# Point mutations in an antibody Fv modelled against ribosome-binding factor A

The target was ribosome-binding factor A from Ruthia magnifica subsp. Calyptogena magnifica.

Target sequence: MLEQTSYRVERISELIRRELTLLLKTTTKDPRLSGVMITDVLASRDLSSAKVFYTVTKEDRTVVEPILSKASGFFRSRLSKTLDLRHTPALGFIFDSASNTGARIEQLLSKL

Starting Fv, numbered sequentially along each chain: VH: EVTLKESGPALVKPTQTLTLTCTFSGFSLSTYGYGVGWIRQPPGKALEWLANIKESGRKYYNPSLKNRLTISKDTSKNQVVLTMTNMDPVDTATYYCARLDIKVLDVWGQGTMVTVSS VL: DIQMTQSPSSLSASVGDRVTITCLASEDIENRLAWYQQKPGKAPKLLIYAAYELKSGVPSRFSGSGSGTDYTLTISSLQPEDFATYYCQQSYSNPWTFGGGTKVEIK

Structure prediction before any mutation:
Amino acid sequence: MLEQTSYRVERISELIRRELTLLLKTTTKDPRLSGVMITDVLASRDLSSAKVFYTVTKEDRTVVEPILSKASGFFRSRLSKTLDLRHTPALGFIFDSASNTGARIEQLLSKL
Amino acid sequence: EVTLKESGPALVKPTQTLTLTCTFSGFSLSTYGYGVGWIRQPPGKALEWLANIKESGRKYYNPSLKNRLTISKDTSKNQVVLTMTNMDPVDTATYYCARLDIKVLDVWGQGTMVTVSS
Amino acid sequence: DIQMTQSPSSLSASVGDRVTITCLASEDIENRLAWYQQKPGKAPKLLIYAAYELKSGVPSRFSGSGSGTDYTLTISSLQPEDFATYYCQQSYSNPWTFGGGTKVEIK
């Protein structure tokens, strides 16, 4: 039971990360978000919420954070449509200071 | 390695019911976001989507064929079954199954040719 | 139903050519578009999904572009193994629909 629940939560977390990454590349029109990269997603066990960790390569986090927070409803709506979830997790955007190092940023950029 | 293989009769008479089985390996329908889709291609013609079934058991049918199609899964056997009733010569086609990853048909079987004639 | 209109229906090209294939959707499909390659007697192979994303293992000479209703597959330098028929497909609405195909032949 716990092993399968943890695997399902991990899978959904990865799918959320994948879809949010695509939305940032293709659908989001705000140029201030162009340097935002999703580093990790941690959905809660009951899938009511998801922590979305991000870093920035262009704008300051203080510029980006309120834009992401304001757009969370848009992202949630698109996730619901794509992932076919009955209840889509509420998104909390958390700046990933540990991943905002030169070496880590270069690694993330090479995956793009 | 993900593989899928279609099996079923090569020849079906008009009005009969076609039953096709997709047997797959390298993934499980216990994994969220996975599923199996069915697509057909008449000789020399474009591809036509038929149906999807997702890990959750949720089913999607092409509306033009909805009353003729039934899709089901057996997760423990790694199988998906498609039935299509009242076959007609215009249904002659190669039938494919493919892995569905969310909304992407990313790995396809080799296909099986089904001819409908008397 | 969303109609997918591919053009051209066929083209002739030489190895090394840049090849462009277009796909027009009858309504906005929000980048929910895939490109497939199919060789005679074989199953289709996924090349690109989400209009832009290369499937793992697909050569980087393949690229997708476009938005809304207008989408394009580009092969930057055609190789001998690229002579095939190419299909676009929308996954935005039920029923999922395919374009009519574009056959790429040796000139």

All structures and outcomes below were predicted by computation, and none was measured in an assay.

## 1. Light N31→K

Light N31→K, in CDR-L1, was computed to be unfavorable relative to the starting Fv. The asparagine had rested against target T26, whereas the lysine variant could not be placed on the target with confidence. A long, charged side chain may have fitted poorly beside this small helix residue. The starting Fv remained the working design.

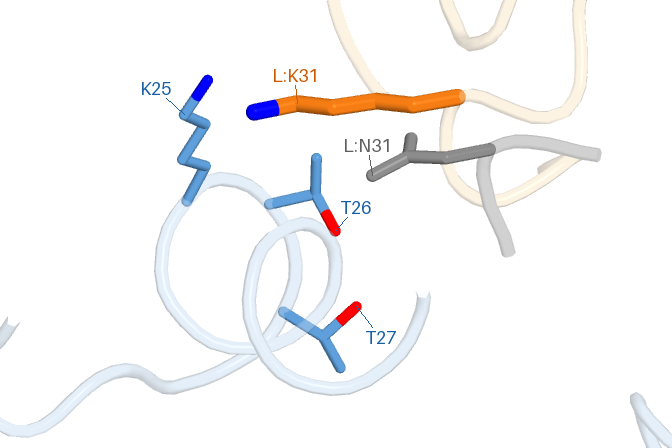
Light N31→K near target K25, T26 and T27, with the old side chain in gray, the new one in orange and target residues in blue. Only one of the repeated predictions is pictured each time, with dashes for its possible hydrogen bonds; the description keeps to bonds found in a majority of the models.

## 2. Heavy G33→L

The heavy G33→L variant was predicted to bind more weakly and was set aside. This CDR-H1 glycine had only grazed target R11 and L15, and leucine left the binding geometry uncertain. The loop may have lacked room for a side chain, or needed a backbone shape that glycine adopts easily.

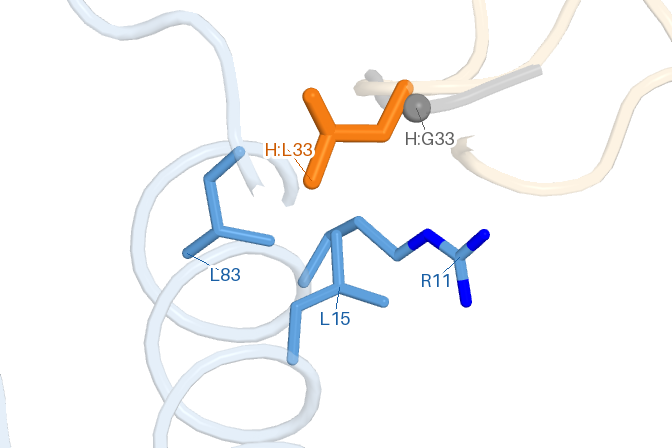
Heavy G33→L, overlaid on the earlier design's pose, with target R11, L15 and L83.

## 3. Heavy Y34→V

Heavy Y34→V, also in CDR-H1, was computed to be unfavorable and was not kept. The tyrosine had lain against target R11, but no reliable complex emerged with valine. An aromatic ring offers arginine a broad surface, which a short, branched side chain probably could not replace.

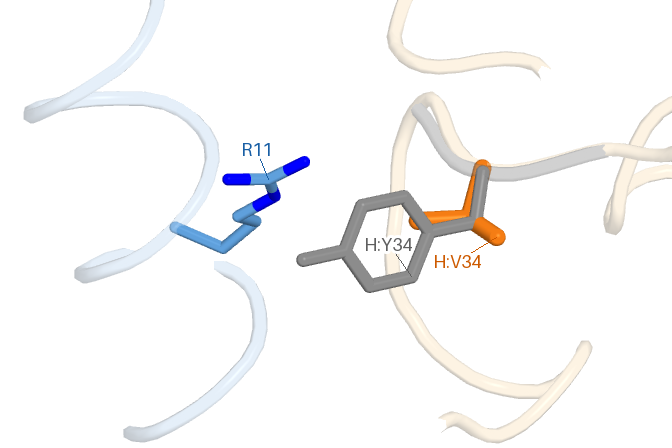
Heavy Y34→V, superimposed on the earlier design's pose, with target R11.

## 4. Light E30→G

Weaker binding was predicted for light E30→G, so the glutamate stayed. From CDR-L1 it had formed a salt bridge with target R78, and with glycine the Fv had no well-defined placement. Loss of the charge pair was a likely cause, although added loop flexibility could also have contributed.

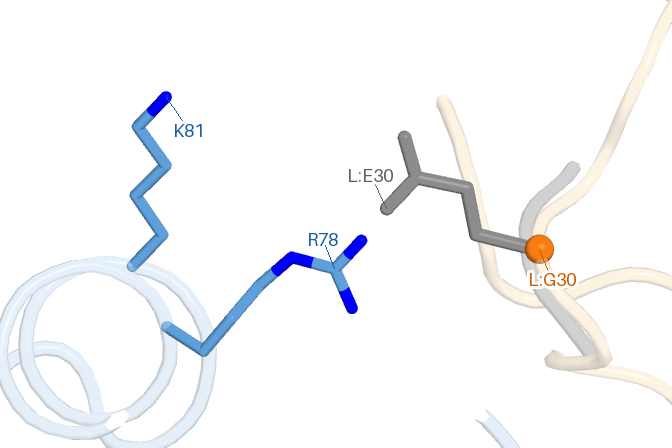
Light E30→G with target R78 and K81.

## 5. Heavy D101→Q

In CDR-H3, heavy D101→Q was computed to be unfavorable and was dropped. The aspartate had made salt bridges to target R11 and R18, which lie along one face of a helix. The variant's contacts could not be assigned with confidence. Glutamine can form hydrogen bonds but is neutral, so it presumably complemented these arginines less well.

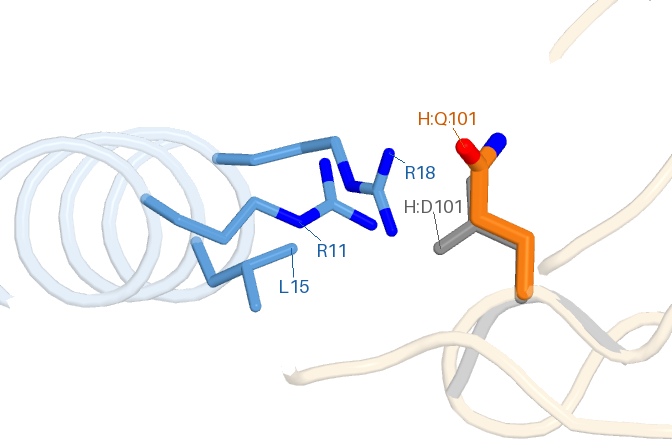
Heavy D101→Q, laid onto the earlier design's pose, with target R11, L15 and R18.

## 6. Light E53→Y

With light E53→Y, the Fv was predicted to bind more weakly, and the working design was unchanged. The CDR-L2 glutamate had touched target L22 and paired with target K25, while the tyrosine variant gave no dependable arrangement. A bulky, neutral ring may have been a poor match for this positively charged stretch of helix.

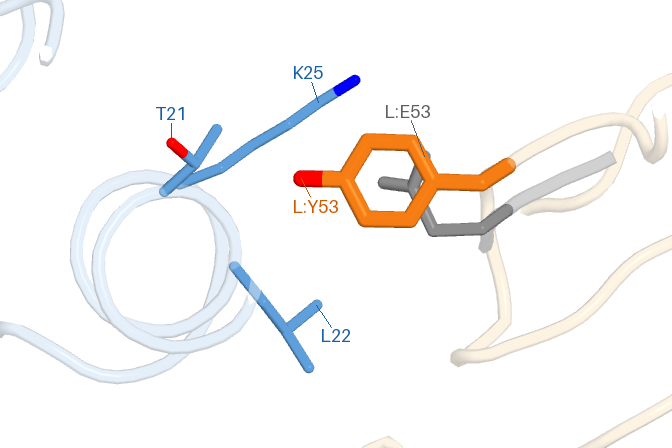
Light E53→Y with target T21, L22 and K25.

## 7. Heavy Y34→E

Heavy Y34→E was computed to be unfavorable and was discarded. Glutamate might in principle have paired with target R11, against which the tyrosine had packed, but the modelled complex became unreliable. Together with the valine result, this suggested that the position depended on aromatic surface more than on an opposing charge.

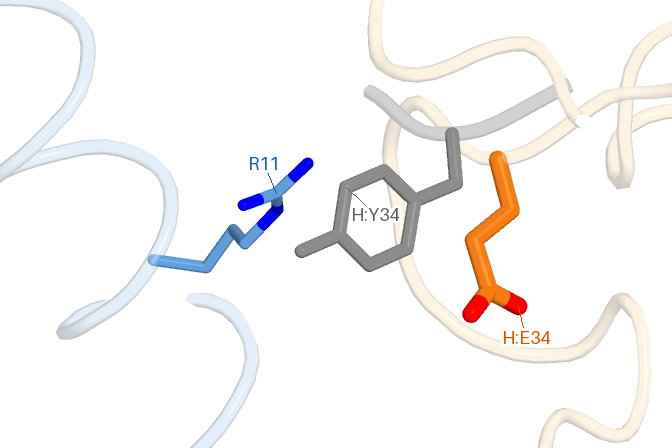
Heavy Y34→E with target R11.

## 8. Heavy Y34→W

The heavy Y34→W variant was predicted to bind far more tightly and became the working design. Like tyrosine, tryptophan lay against target R11. Its larger ring system plausibly gave better packing and cation–π contact, consistent with the poor showing of valine and glutamate.

The surrounding interface also shifted. Heavy G33 gained a backbone hydrogen bond to target R11, while heavy T31 lost contact with that arginine. Light R32 gave up its hydrogen bond to target T82 and settled against target L22, from which light A50 withdrew. The large gain may therefore have reflected this rearrangement as well as the ring itself.

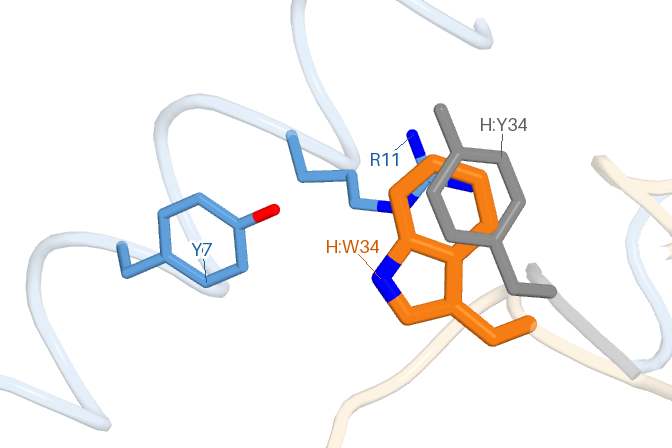
Heavy Y34→W with target Y7 and R11.

## 9. Heavy D101→E

Against the working design carrying heavy W34, heavy D101→E was computed to be unfavorable and was not adopted. Glutamate preserved the salt bridges to target R11 and R18, but the backbone hydrogen bond from heavy G33 to target R11 disappeared. The extra methylene may have displaced that arginine. Read alongside step 5, the result implied that both charge and length mattered here.

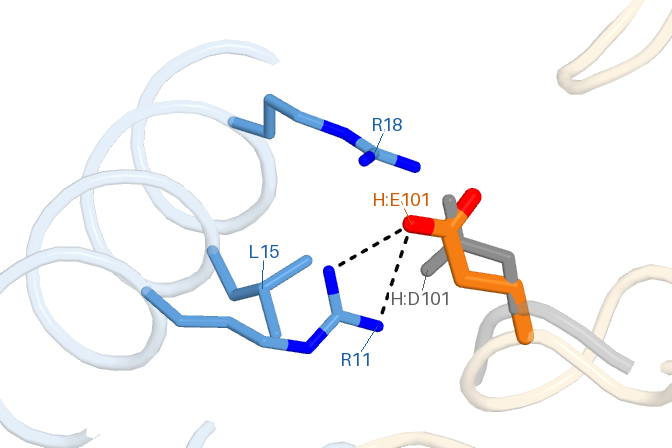
Heavy D101→E with target R11, L15 and R18.

## 10. Heavy Y32→R

Much weaker binding was predicted for heavy Y32→R, and the mutation was rejected. This CDR-H1 tyrosine had nestled among target R8, I12, L15 and L85. It had also made a backbone hydrogen bond to target R11 and a hydrogen bond to the backbone of target L83. Arginine yielded no trustworthy placement, probably because it brought positive charge into a largely hydrophobic patch bordered by target arginines.

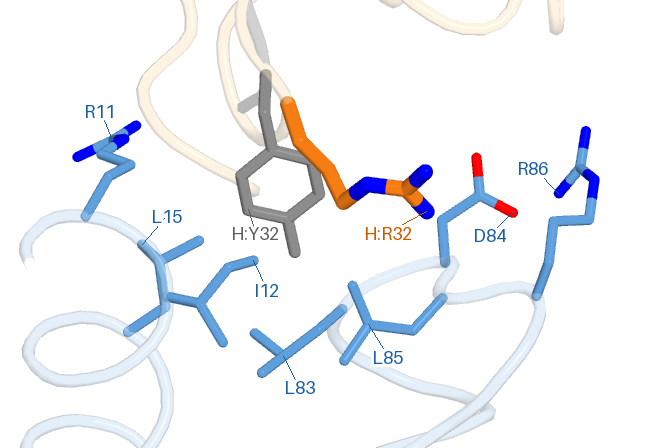
Heavy Y32→R with target R11, I12, L15, L83, D84, L85 and R86.

## 11. Heavy Y32→F

Heavy Y32→F was computed to be favorable and joined heavy W34 in the working design. Phenylalanine kept the backbone hydrogen bond to target R11 and the packing against target I12, L15 and L85, though not against target R8. At target L83, packing replaced the hydrogen bond. The patch thus appeared to prefer a wholly nonpolar ring, perhaps because the hydroxyl's bond had not repaid the cost of removing it from water.

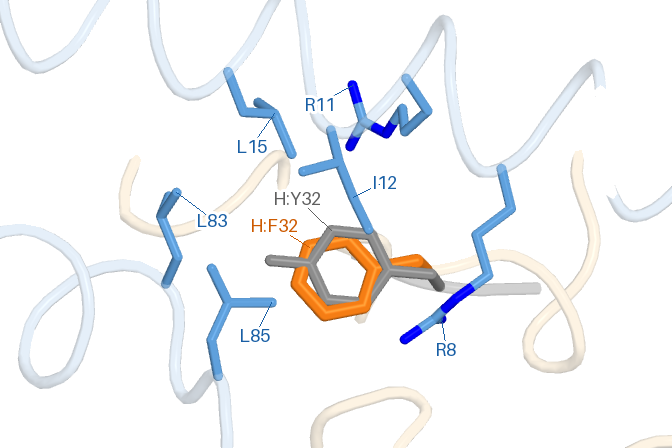
Heavy Y32→F with target R8, R11, I12, L15, L83 and L85.

## 12. Heavy I102→D

The Fv with heavy I102→D, in CDR-H3, was predicted to bind more tightly, and the mutation was carried forward. Isoleucine had contacted target L15 and L83, whereas aspartate retained only the former. Elsewhere, heavy K103 gained a hydrogen bond to the backbone of target T82, light A50 returned to target L22, and light E53 formed a salt bridge with target R17. Heavy T31 lost a contact with target Y7.

The local contacts did not explain the improvement. It may have come from these wider adjustments, or from added negative charge near an arginine-rich helix.

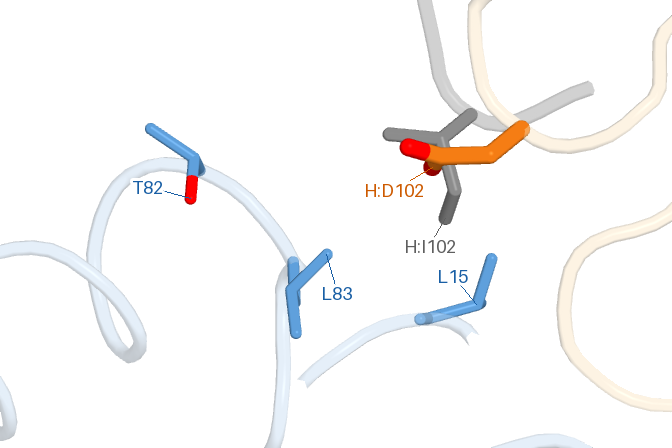
Heavy I102→D with target L15, T82 and L83.

## 13. Heavy Y60→R

Heavy Y60→R, in CDR-H2, was computed to be roughly neutral and was not retained. In the working design the tyrosine only brushed target D84, and arginine found no lasting partner despite that nearby acid. Heavy F32 picked up a contact with target R8, without evident benefit.

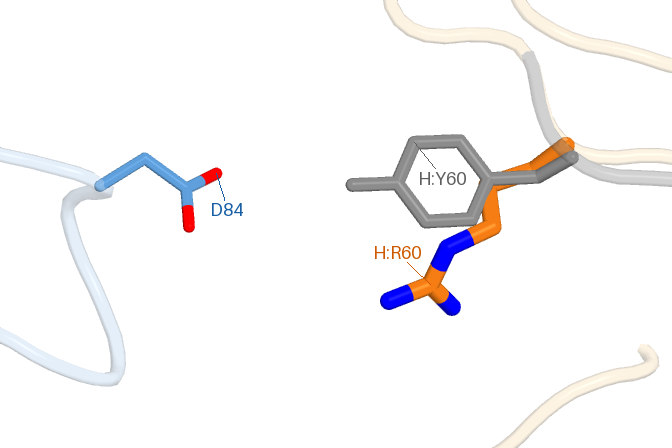
Heavy Y60→R with target D84.

## 14. Light E53→D

Predicted binding was essentially unchanged by light E53→D, so glutamate was kept. The shorter aspartate lost the salt bridge to target R17 and made no persistent contact, and light Y49, a framework residue, lost its packing against target R18. These contacts appeared dispensable. The contrast with tyrosine in step 6 could reflect a preference for negative charge or modest size, although that mutation was made in a different background.

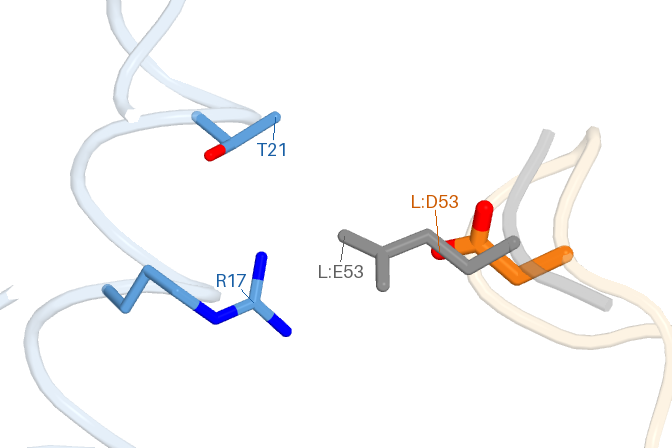
Light E53→D with target R17 and T21.

## 15. Heavy Y60→D

Heavy Y60→D made little computed difference, and the working design stood. The tyrosine's glancing contact with target D84 gave way to an aspartate with no stable target partner. Tolerance of either charge suggested that this position contributed little to the interface.

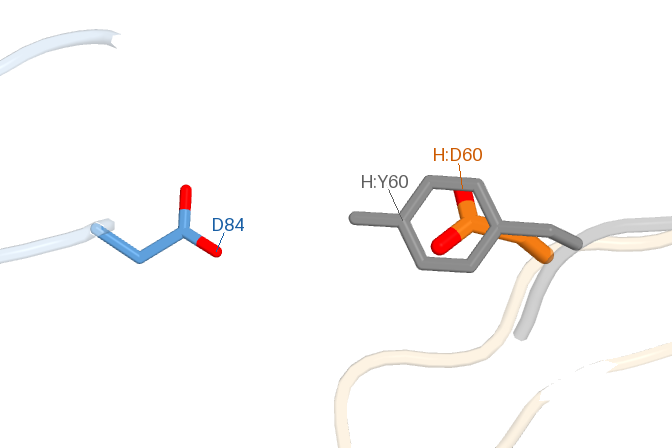
Heavy Y60→D with target D84.

## Final design and target preferences

The best design overall was that of step 12, combining heavy Y32→F, Y34→W and I102→D with an unchanged light chain. It was predicted to bind far more tightly than the starting Fv, although its interface was modelled with only moderate confidence.

Final sequence: VH: EVTLKESGPALVKPTQTLTLTCTFSGFSLSTFGWGVGWIRQPPGKALEWLANIKESGRKYYNPSLKNRLTISKDTSKNQVVLTMTNMDPVDTATYYCARLDDKVLDVWGQGTMVTVSS VL: DIQMTQSPSSLSASVGDRVTITCLASEDIENRLAWYQQKPGKAPKLLIYAAYELKSGVPSRFSGSGSGTDYTLTISSLQPEDFATYYCQQSYSNPWTFGGGTKVEIK

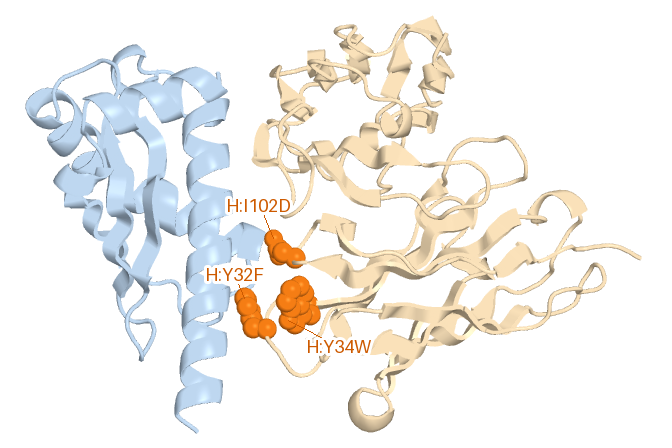
The final complex, with the target in pale blue, the Fv in pale orange and the side chains of heavy F32, W34 and D102 as orange spheres.

The predictions favored a heavy chain organized around target R11 and the neighboring hydrophobic patch. This meant a large aromatic at heavy 34 against target R11, a nonpolar ring at heavy 32 against target I12, L15 and L85, and glycine between them. Aspartate was preferred at heavy 101, where it bridged target R11 and R18, and also over isoleucine at heavy 102, for less clear reasons.

On the light chain, the predictions favored keeping E30 opposite target R78, N31 against target T26, and either acidic residue at position 53. Salt bridges from light R32 to target E19 and from heavy R58 to target D84 were modelled but never probed, while heavy 60 tolerated both substitutions tried.

The predictions disfavored positive charge at heavy 32 or light 31, bulk at heavy 33 or light 53, loss of the ring at heavy 34, removal of the acid at light 30, and a neutral or longer side chain at heavy 101.